Nanobody variants against a Chloroflexota nucleotidyl transferase domain protein

The target was a polymerase nucleotidyl transferase domain-containing protein from Chloroflexota, possibly a single domain of it. The site was largely helical, with aromatic and aliphatic side chains among acidic and basic ones.

Target sequence: MNPILQKLQSKAIADYCRRWQVVELAVFGSVLRDDFSDESDIDLLLTFDDSAQGTLYEYVLMKEEMEKFLSRDVDLIDRRALQRSKNRIRREDIEQTAKTIFT

Starting nanobody: DVQLQASGGGSVQAGGSLRLSCVASQNIDSFLDMGWYRQVPGSQRERVALIGPKTAVYAGSVEGRFTISRDNAKNSIYLQMNNLKPEDSAVYYCRAVGETEYWGQGTQVTVSS

Here is the predicted structure of the unmutated complex.
């Protein structure tokens, strides 16, 4: 198992999700493929609890925490924002290939 | 293992200021974030302010009045609390996130009208 995926399955990630009211965390993109490299960003798909009311500043802090934890640049994508995206090809690819890490 | 010591609470009249300090027993660069929560008896702890590597966030009720800061050389974070209101009265707890959550024992803030 690649080391990034191991870190993502740790207790620290369960704690992160509880703190930020995330009910599902999934990974997608290059981390799941053979072209994953030390230069690749980590793409994460987040499903928030219906009661969650994140602000732009909270999103920035969420990103900073995950980047520090993984020692990598990350992209955090809100599943609801993805579902509203007009880019159908990208939306469908992410939804079909994402691997759930935490529920 | 990790210990957080909060201090700086006290009594002040409305409109006054206080500065809280929280000293950690280890290098605070090792934490993912730190922050302050507060609790009134009978209620759940509520988030007041958090500070990460680059960004701070605040509860809406304190934004513009409170400032969180860090001093890595002293393994400390601070909460500067200006223009205090009676509704700011609570026990204030320092928190740090590392392998797990760590909490300080709290410091009482009392704001009189």
């Amino acid at each position: 198992m690649n080391p990034i995926l191991q870190k993502l399955q740790s207790k620290a990630i369960a704690d992160y999700c509880r703190r930020w009211q995330v009910v599902e965390l999934a990974v997608f993109g290059s981390v799941l493929r053979d072209d994953f490299s030390d230069e690749s960003d980590i793409d994460l798909l987040l499903t928030f609890d219906d009661s969650a009311q994140g602000t732009l500043y909270e999103y920035v802090l969420m990103k900073e925490e995950m980047e520090k934890f993984l020692s990598r640049d990350v992209d955090l994508i809100d599943r609801r924002a993805l579902q509203r995206s007009k880019n159908r090809i990208r939306r469908e690819d992410i939804e079909q290939t994402a691997k759930t890490i935490f529920t | 293992d990790v210990q957080l010591q909060a201090s700086g609470g006290g009594s002040v009249q409305a409109g006054g200021s206080l500065r809280l300090s929280c000293v950690a027993s280890q290098n605070i660069d090792s934490f993912l974030d730190m922050g302050w929560y507060r609790q009134v008896p009978g209620s759940q702890r509520e988030r007041v302010a958090l500070i990460g590597p680059k960004t701070a966030v605040y509860a809406g009720s304190v934004e513009g009045r409170f400032t969180i800061s860090r001093d890595n050389a002293k393994n400390s974070i601070y909460l500067q609390m200006n223009n205090l209101k009676p509704e700011d009265s609570a026990v204030y707890y320092c928190r740090a996130v590392g392998e797990t959550e760590y909490w300080g024992q709290g410091t009482q803030v009392t704001v009189s009208s």

All structures and binding effects here came from computation rather than experiment. Residues are numbered sequentially along each chain, without an antibody numbering scheme.

At the start, the binder's CDR1 met target R19, E65, K68 and F69, while CDR2 lay along target Y57, E58, V60, L61 and E64. CDR3 rested on target R19, and framework residue R47 formed a salt bridge with target E58. Each variant was made from, and compared with, the best design so far, called the incumbent.

1. V57L was a better predicted binder and became the incumbent. In CDR2, the valine had rested against target Y57, E58 and L61. Leucine kept all three contacts and also reached target W20, suggesting that its extra carbon let it cover more of this hydrophobic patch.

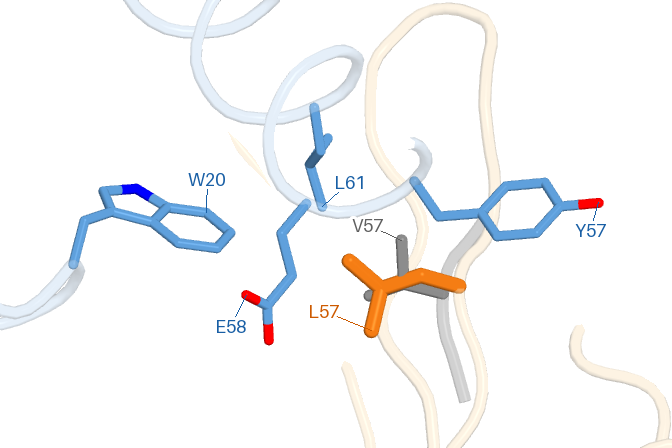
V57L beside target W20, Y57, E58 and L61, with the old side chain gray, the new one orange and the target's residues blue. Throughout, dashed lines are the polar contacts of just the one model drawn; the description keeps to bonds found in a majority of the models.

2. Y58L was predicted to bind worse and was set aside. Neither side chain at this CDR2 position made a consistent contact with the target, but binder P53 lost its packing against target E64. The effect may have been indirect, through the shape of the loop.

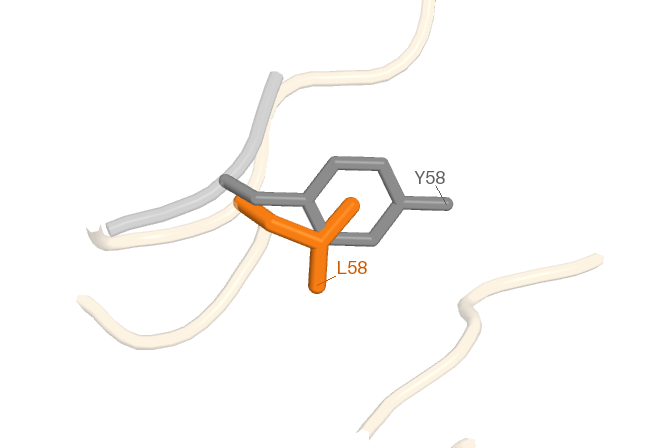
Y58L, with no target residue near enough to be drawn.

3. With L57H, the nanobody was predicted to bind far worse, so leucine stayed. The variant could not be placed reliably on the target, leaving its contacts unknown. A polar, rigid imidazole was probably a poor substitute for an aliphatic side chain beside target W20, Y57 and L61.

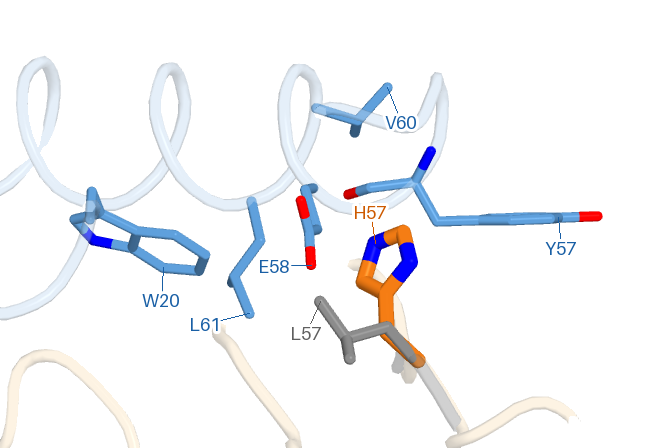
L57H laid onto the incumbent's pose, near target W20, Y57, E58, V60 and L61.

4. P53V gave a poorer predicted binder and was dropped. This CDR2 proline had packed against target E64, whereas valine found no lasting partner, and neighbouring binder K54 also stopped packing on E64. The branched side chain may have shifted how the loop met the helix.

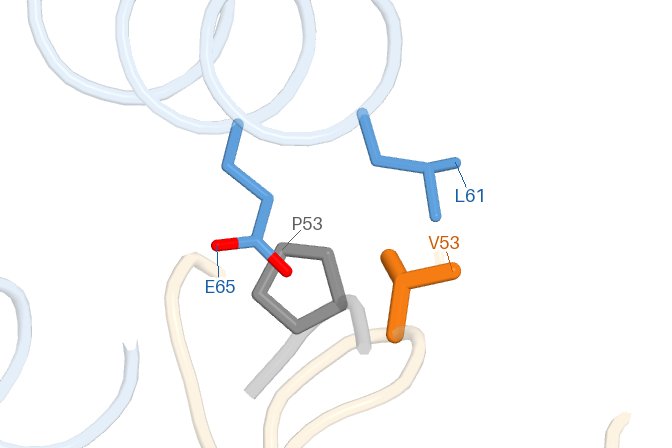
P53V near target L61 and E65, with the old binder laid onto the new pose.

5. L50Y was a far poorer predicted binder and was not kept. The CDR2 leucine had made a hydrophobic contact with target L61, and the variant had no dependable binding pose. Tyrosine may have been too bulky for that space, or its hydroxyl costly to bury.

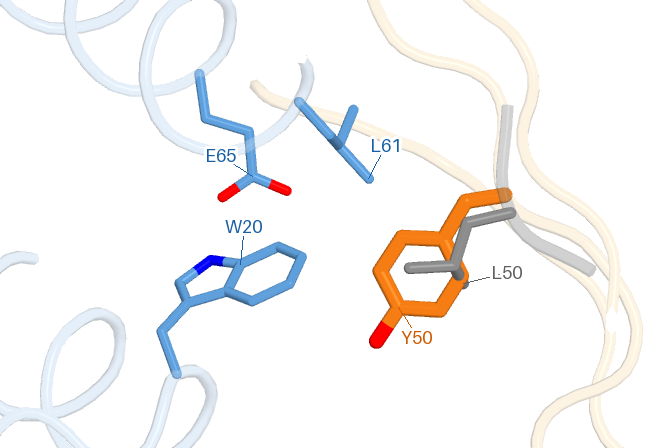
L50Y with target W20, L61 and E65.

6. L32N + D33T + K54G was predicted to bind far worse, and the incumbent stood. In CDR1, L32 had packed on target E65, K68 and F69, and D33 had formed a salt bridge with target R19. In CDR2, K54 had held target E64 through packing and a backbone hydrogen bond. The new pose was uncertain, and the loss could not be assigned to any one change.

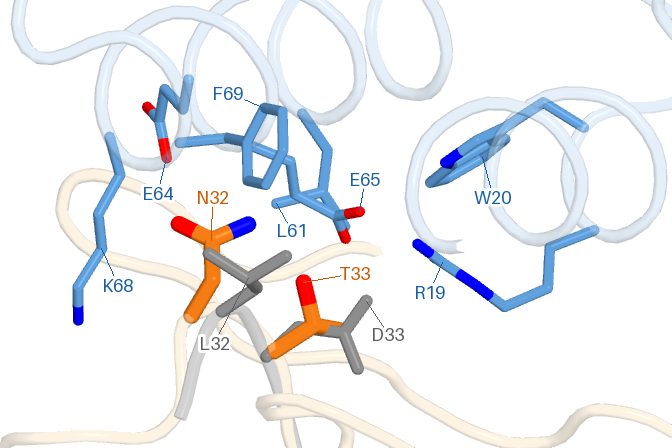
L32N + D33T laid onto the incumbent's pose, with target residues including R19, E65, K68 and F69.

7. E101Y made a far poorer predicted binder and was discarded. Both glutamate and tyrosine at this CDR3 position lay against target R19, so the contacts did not explain the drop. Losing a negative charge beside an arginine was one possible cause.

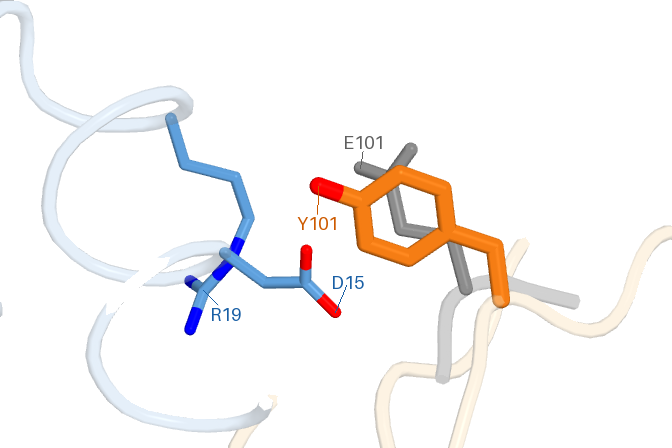
E101Y beside target D15 and R19.

8. D29S + D33S + Y58L was predicted to bind better, and all three changes entered the incumbent. In CDR1, S29 preserved the backbone hydrogen bond to target K68, while CDR2 position 58 still had no regular target contact. Binder D33 had paired with target R19 but sat close to the like charge of target E65. Serine gave up the salt bridge, kept the packing on E65 and added a hydrogen bond to it. Relief of repulsion was a plausible reason for the gain, especially as Y58L alone had been unfavourable, but neither serine was tested separately.

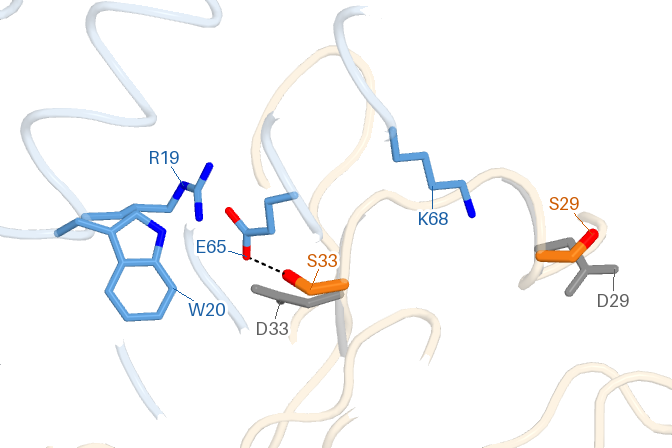
D29S + D33S with target R19, W20, E65 and K68.

9. G52K was predicted to bind far worse and was rejected. The CDR2 glycine had only grazed target L61 and E64, and no reliable pose emerged with lysine. Despite the acidic neighbour, there may have been no room for a long, positive side chain.

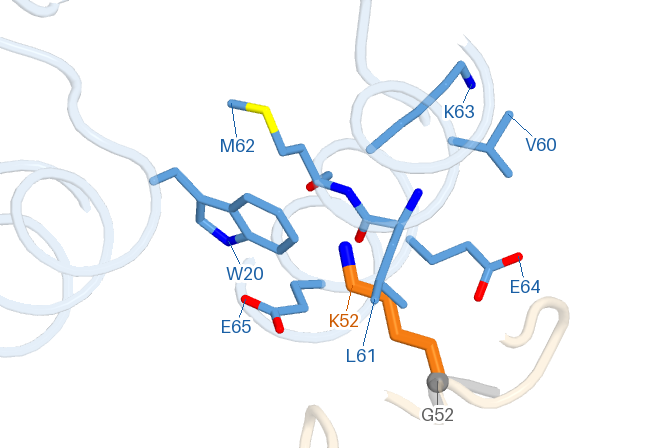
G52K laid onto the incumbent's pose, near target W20 and the stretch from V60 to E65.

10. S30I + T55A + A56P produced a far poorer predicted binder, leaving the incumbent unchanged. Binder S30 in CDR1 and A56 in CDR2 had merely brushed target K68 and Y57, respectively. Binder T55 had packed on target V60 and made both backbone and side-chain hydrogen bonds to target E64. Losing its hydroxyl, or constraining the loop with proline, could have mattered, but the changes were not separated and the pose was unresolved.

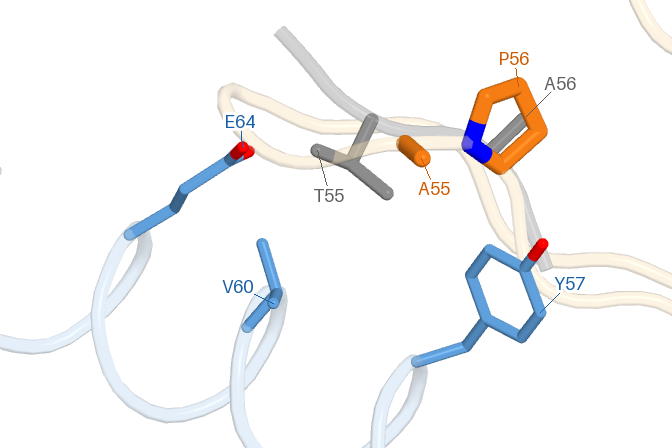
T55A + A56P laid onto the incumbent's pose, beside target Y57, V60 and E64.

11. G52D + A56G + R95G was predicted to bind far worse and was not carried forward. The two CDR2 positions had touched the target only lightly, and R95 in CDR3 had sat near the like charge of target R19. No trustworthy pose resulted. Any relief from removing that arginine may have been outweighed by aspartate crowding target L61 and E64, or by the new glycines loosening the loops.

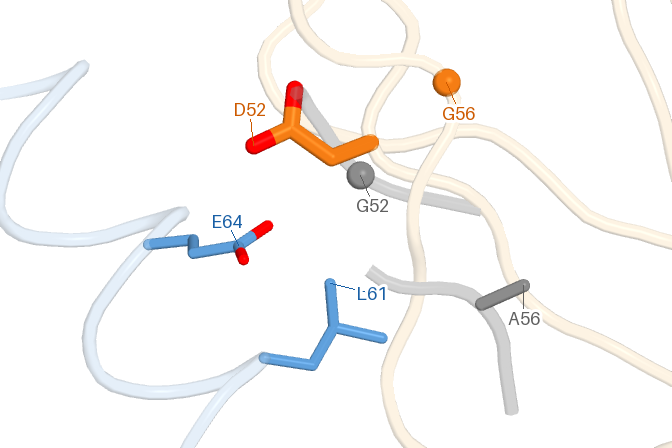
G52D + A56G laid onto the incumbent's pose, near target L61 and E64.

12. G52V + V97W + E101D was a far poorer predicted binder, so the incumbent remained. In the incumbent's CDR3, V97 and E101 both lay against target R19, and E101 also formed a salt bridge with target R18. The variant shortened that acid and added bulk at binder positions 52 and 97. Its placement was uncertain, and any of the three changes could have been responsible.

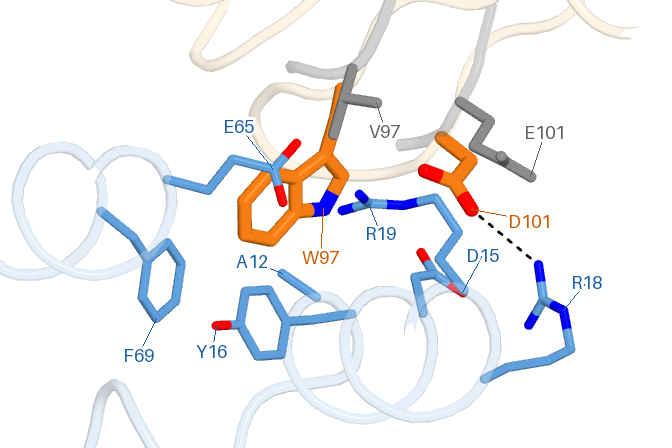
V97W + E101D with target residues including R18, R19, E65 and F69.

13. G52E was predicted to bind far worse and was dropped. Glycine's light contact with target L61 and E64 gave way to an ill-defined pose. Since lysine and glutamate had each been damaging alone, limited space or a need for glycine's backbone flexibility seemed a likelier explanation than charge.

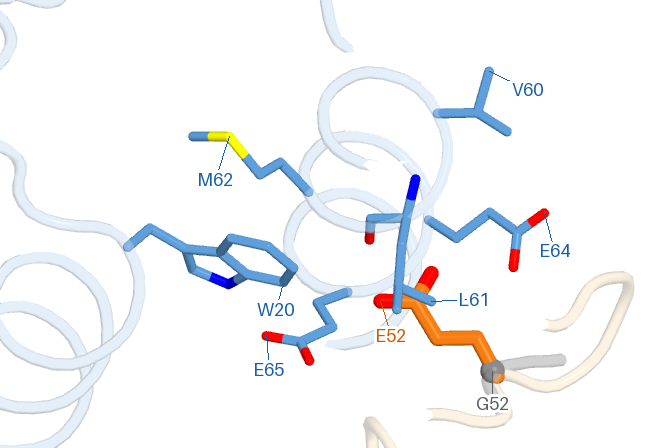
G52E laid onto the incumbent's pose, with target residues including W20, L61, E64 and E65.

14. P53H was predicted to bind about as well as the incumbent, which was retained. Histidine replaced proline's packing on target E64 with a backbone hydrogen bond to the same residue, while binder F31 lost its backbone hydrogen bond to target K68. The gain and losses may have roughly cancelled.

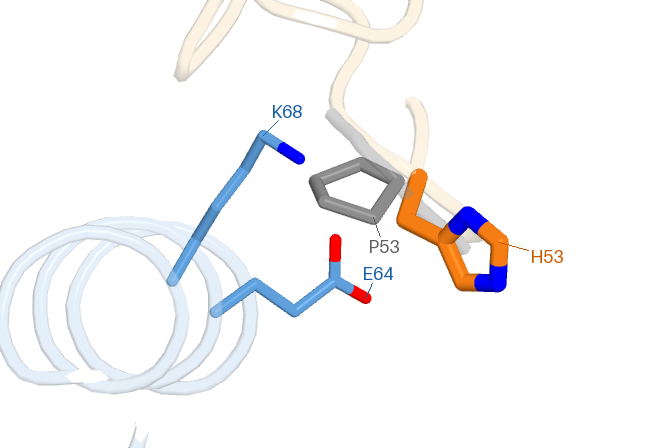
P53H beside target E64 and K68.

15. S33W yielded a far poorer predicted binder, and serine stayed. The small CDR1 side chain had both touched and hydrogen-bonded to target E65, whereas the tryptophan variant could not be positioned with confidence. A large indole probably did not fit this polar spot.

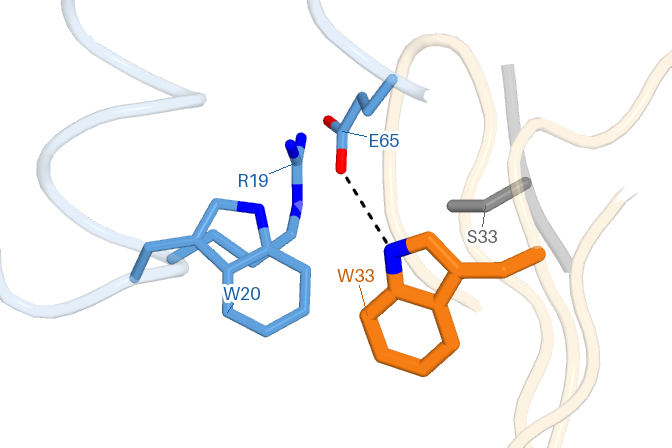
S33W with target R19, W20 and E65.

16. P53D was a better predicted binder and became the incumbent. In place of proline's packing on target E64, aspartate made a backbone hydrogen bond to it, and also packed against target K68 and formed a salt bridge there. This came with a like charge near E64 and the loss of binder K54's packing on that residue. Histidine had also made a backbone bond without a net benefit, so the gain plausibly came from pairing with K68 while keeping binder F31's bond to it.

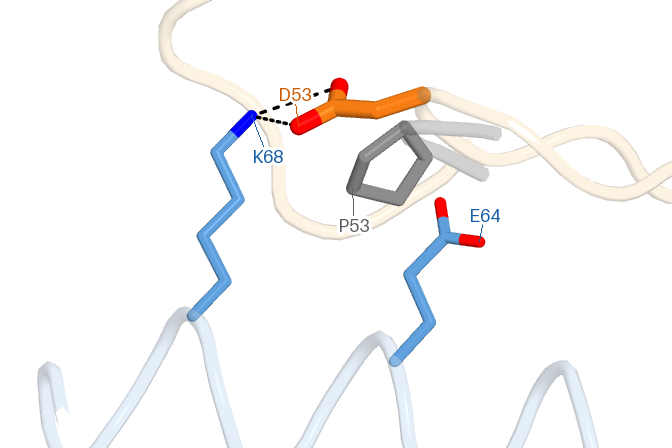
P53D beside target E64 and K68.

The best design overall was variant 16, carrying D29S + D33S + P53D + V57L + Y58L. It was predicted to bind far better than the starting nanobody, and its interface was modelled with confidence.

Final nanobody: DVQLQASGGGSVQAGGSLRLSCVASQNISSFLSMGWYRQVPGSQRERVALIGDKTALLAGSVEGRFTISRDNAKNSIYLQMNNLKPEDSAVYYCRAVGETEYWGQGTQVTVSS

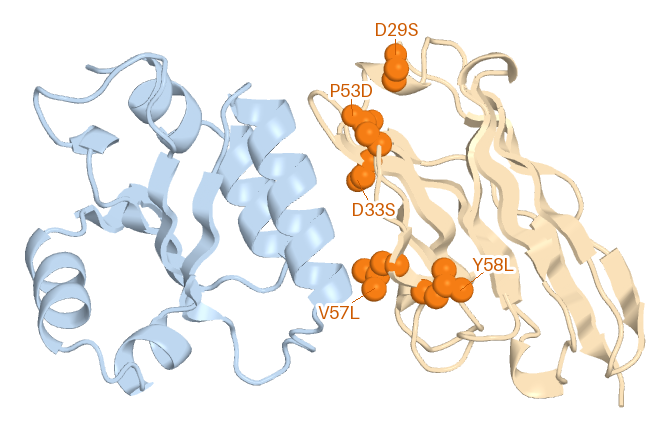
The final complex, with the target pale blue, the binder pale orange and the side chains that differ from the start as orange spheres.

For this target, the predictions favored aliphatic packing surrounded by well-placed polar groups. Binder L50 and L57 together covered target W20, Y57 and L61. An aspartate at binder position 53 paired with target K68, which CDR1 also held through L32 and backbone bonds from S29 and F31. Binder D53, K54 and T55 hydrogen-bonded to target E64, and a small, neutral serine at position 33 appeared to suit target E65, though its benefit was not isolated. Binder E101 engaged target R18 and R19, V97 rested on R19, and R47, never varied, paired with target E58.

The predictions also favored keeping glycine at binder position 52, where every variant with a side chain fared far worse. The single changes they argued against most strongly were tryptophan at 33, tyrosine at 50 or 101, and histidine at 57, with a smaller penalty for valine at 53.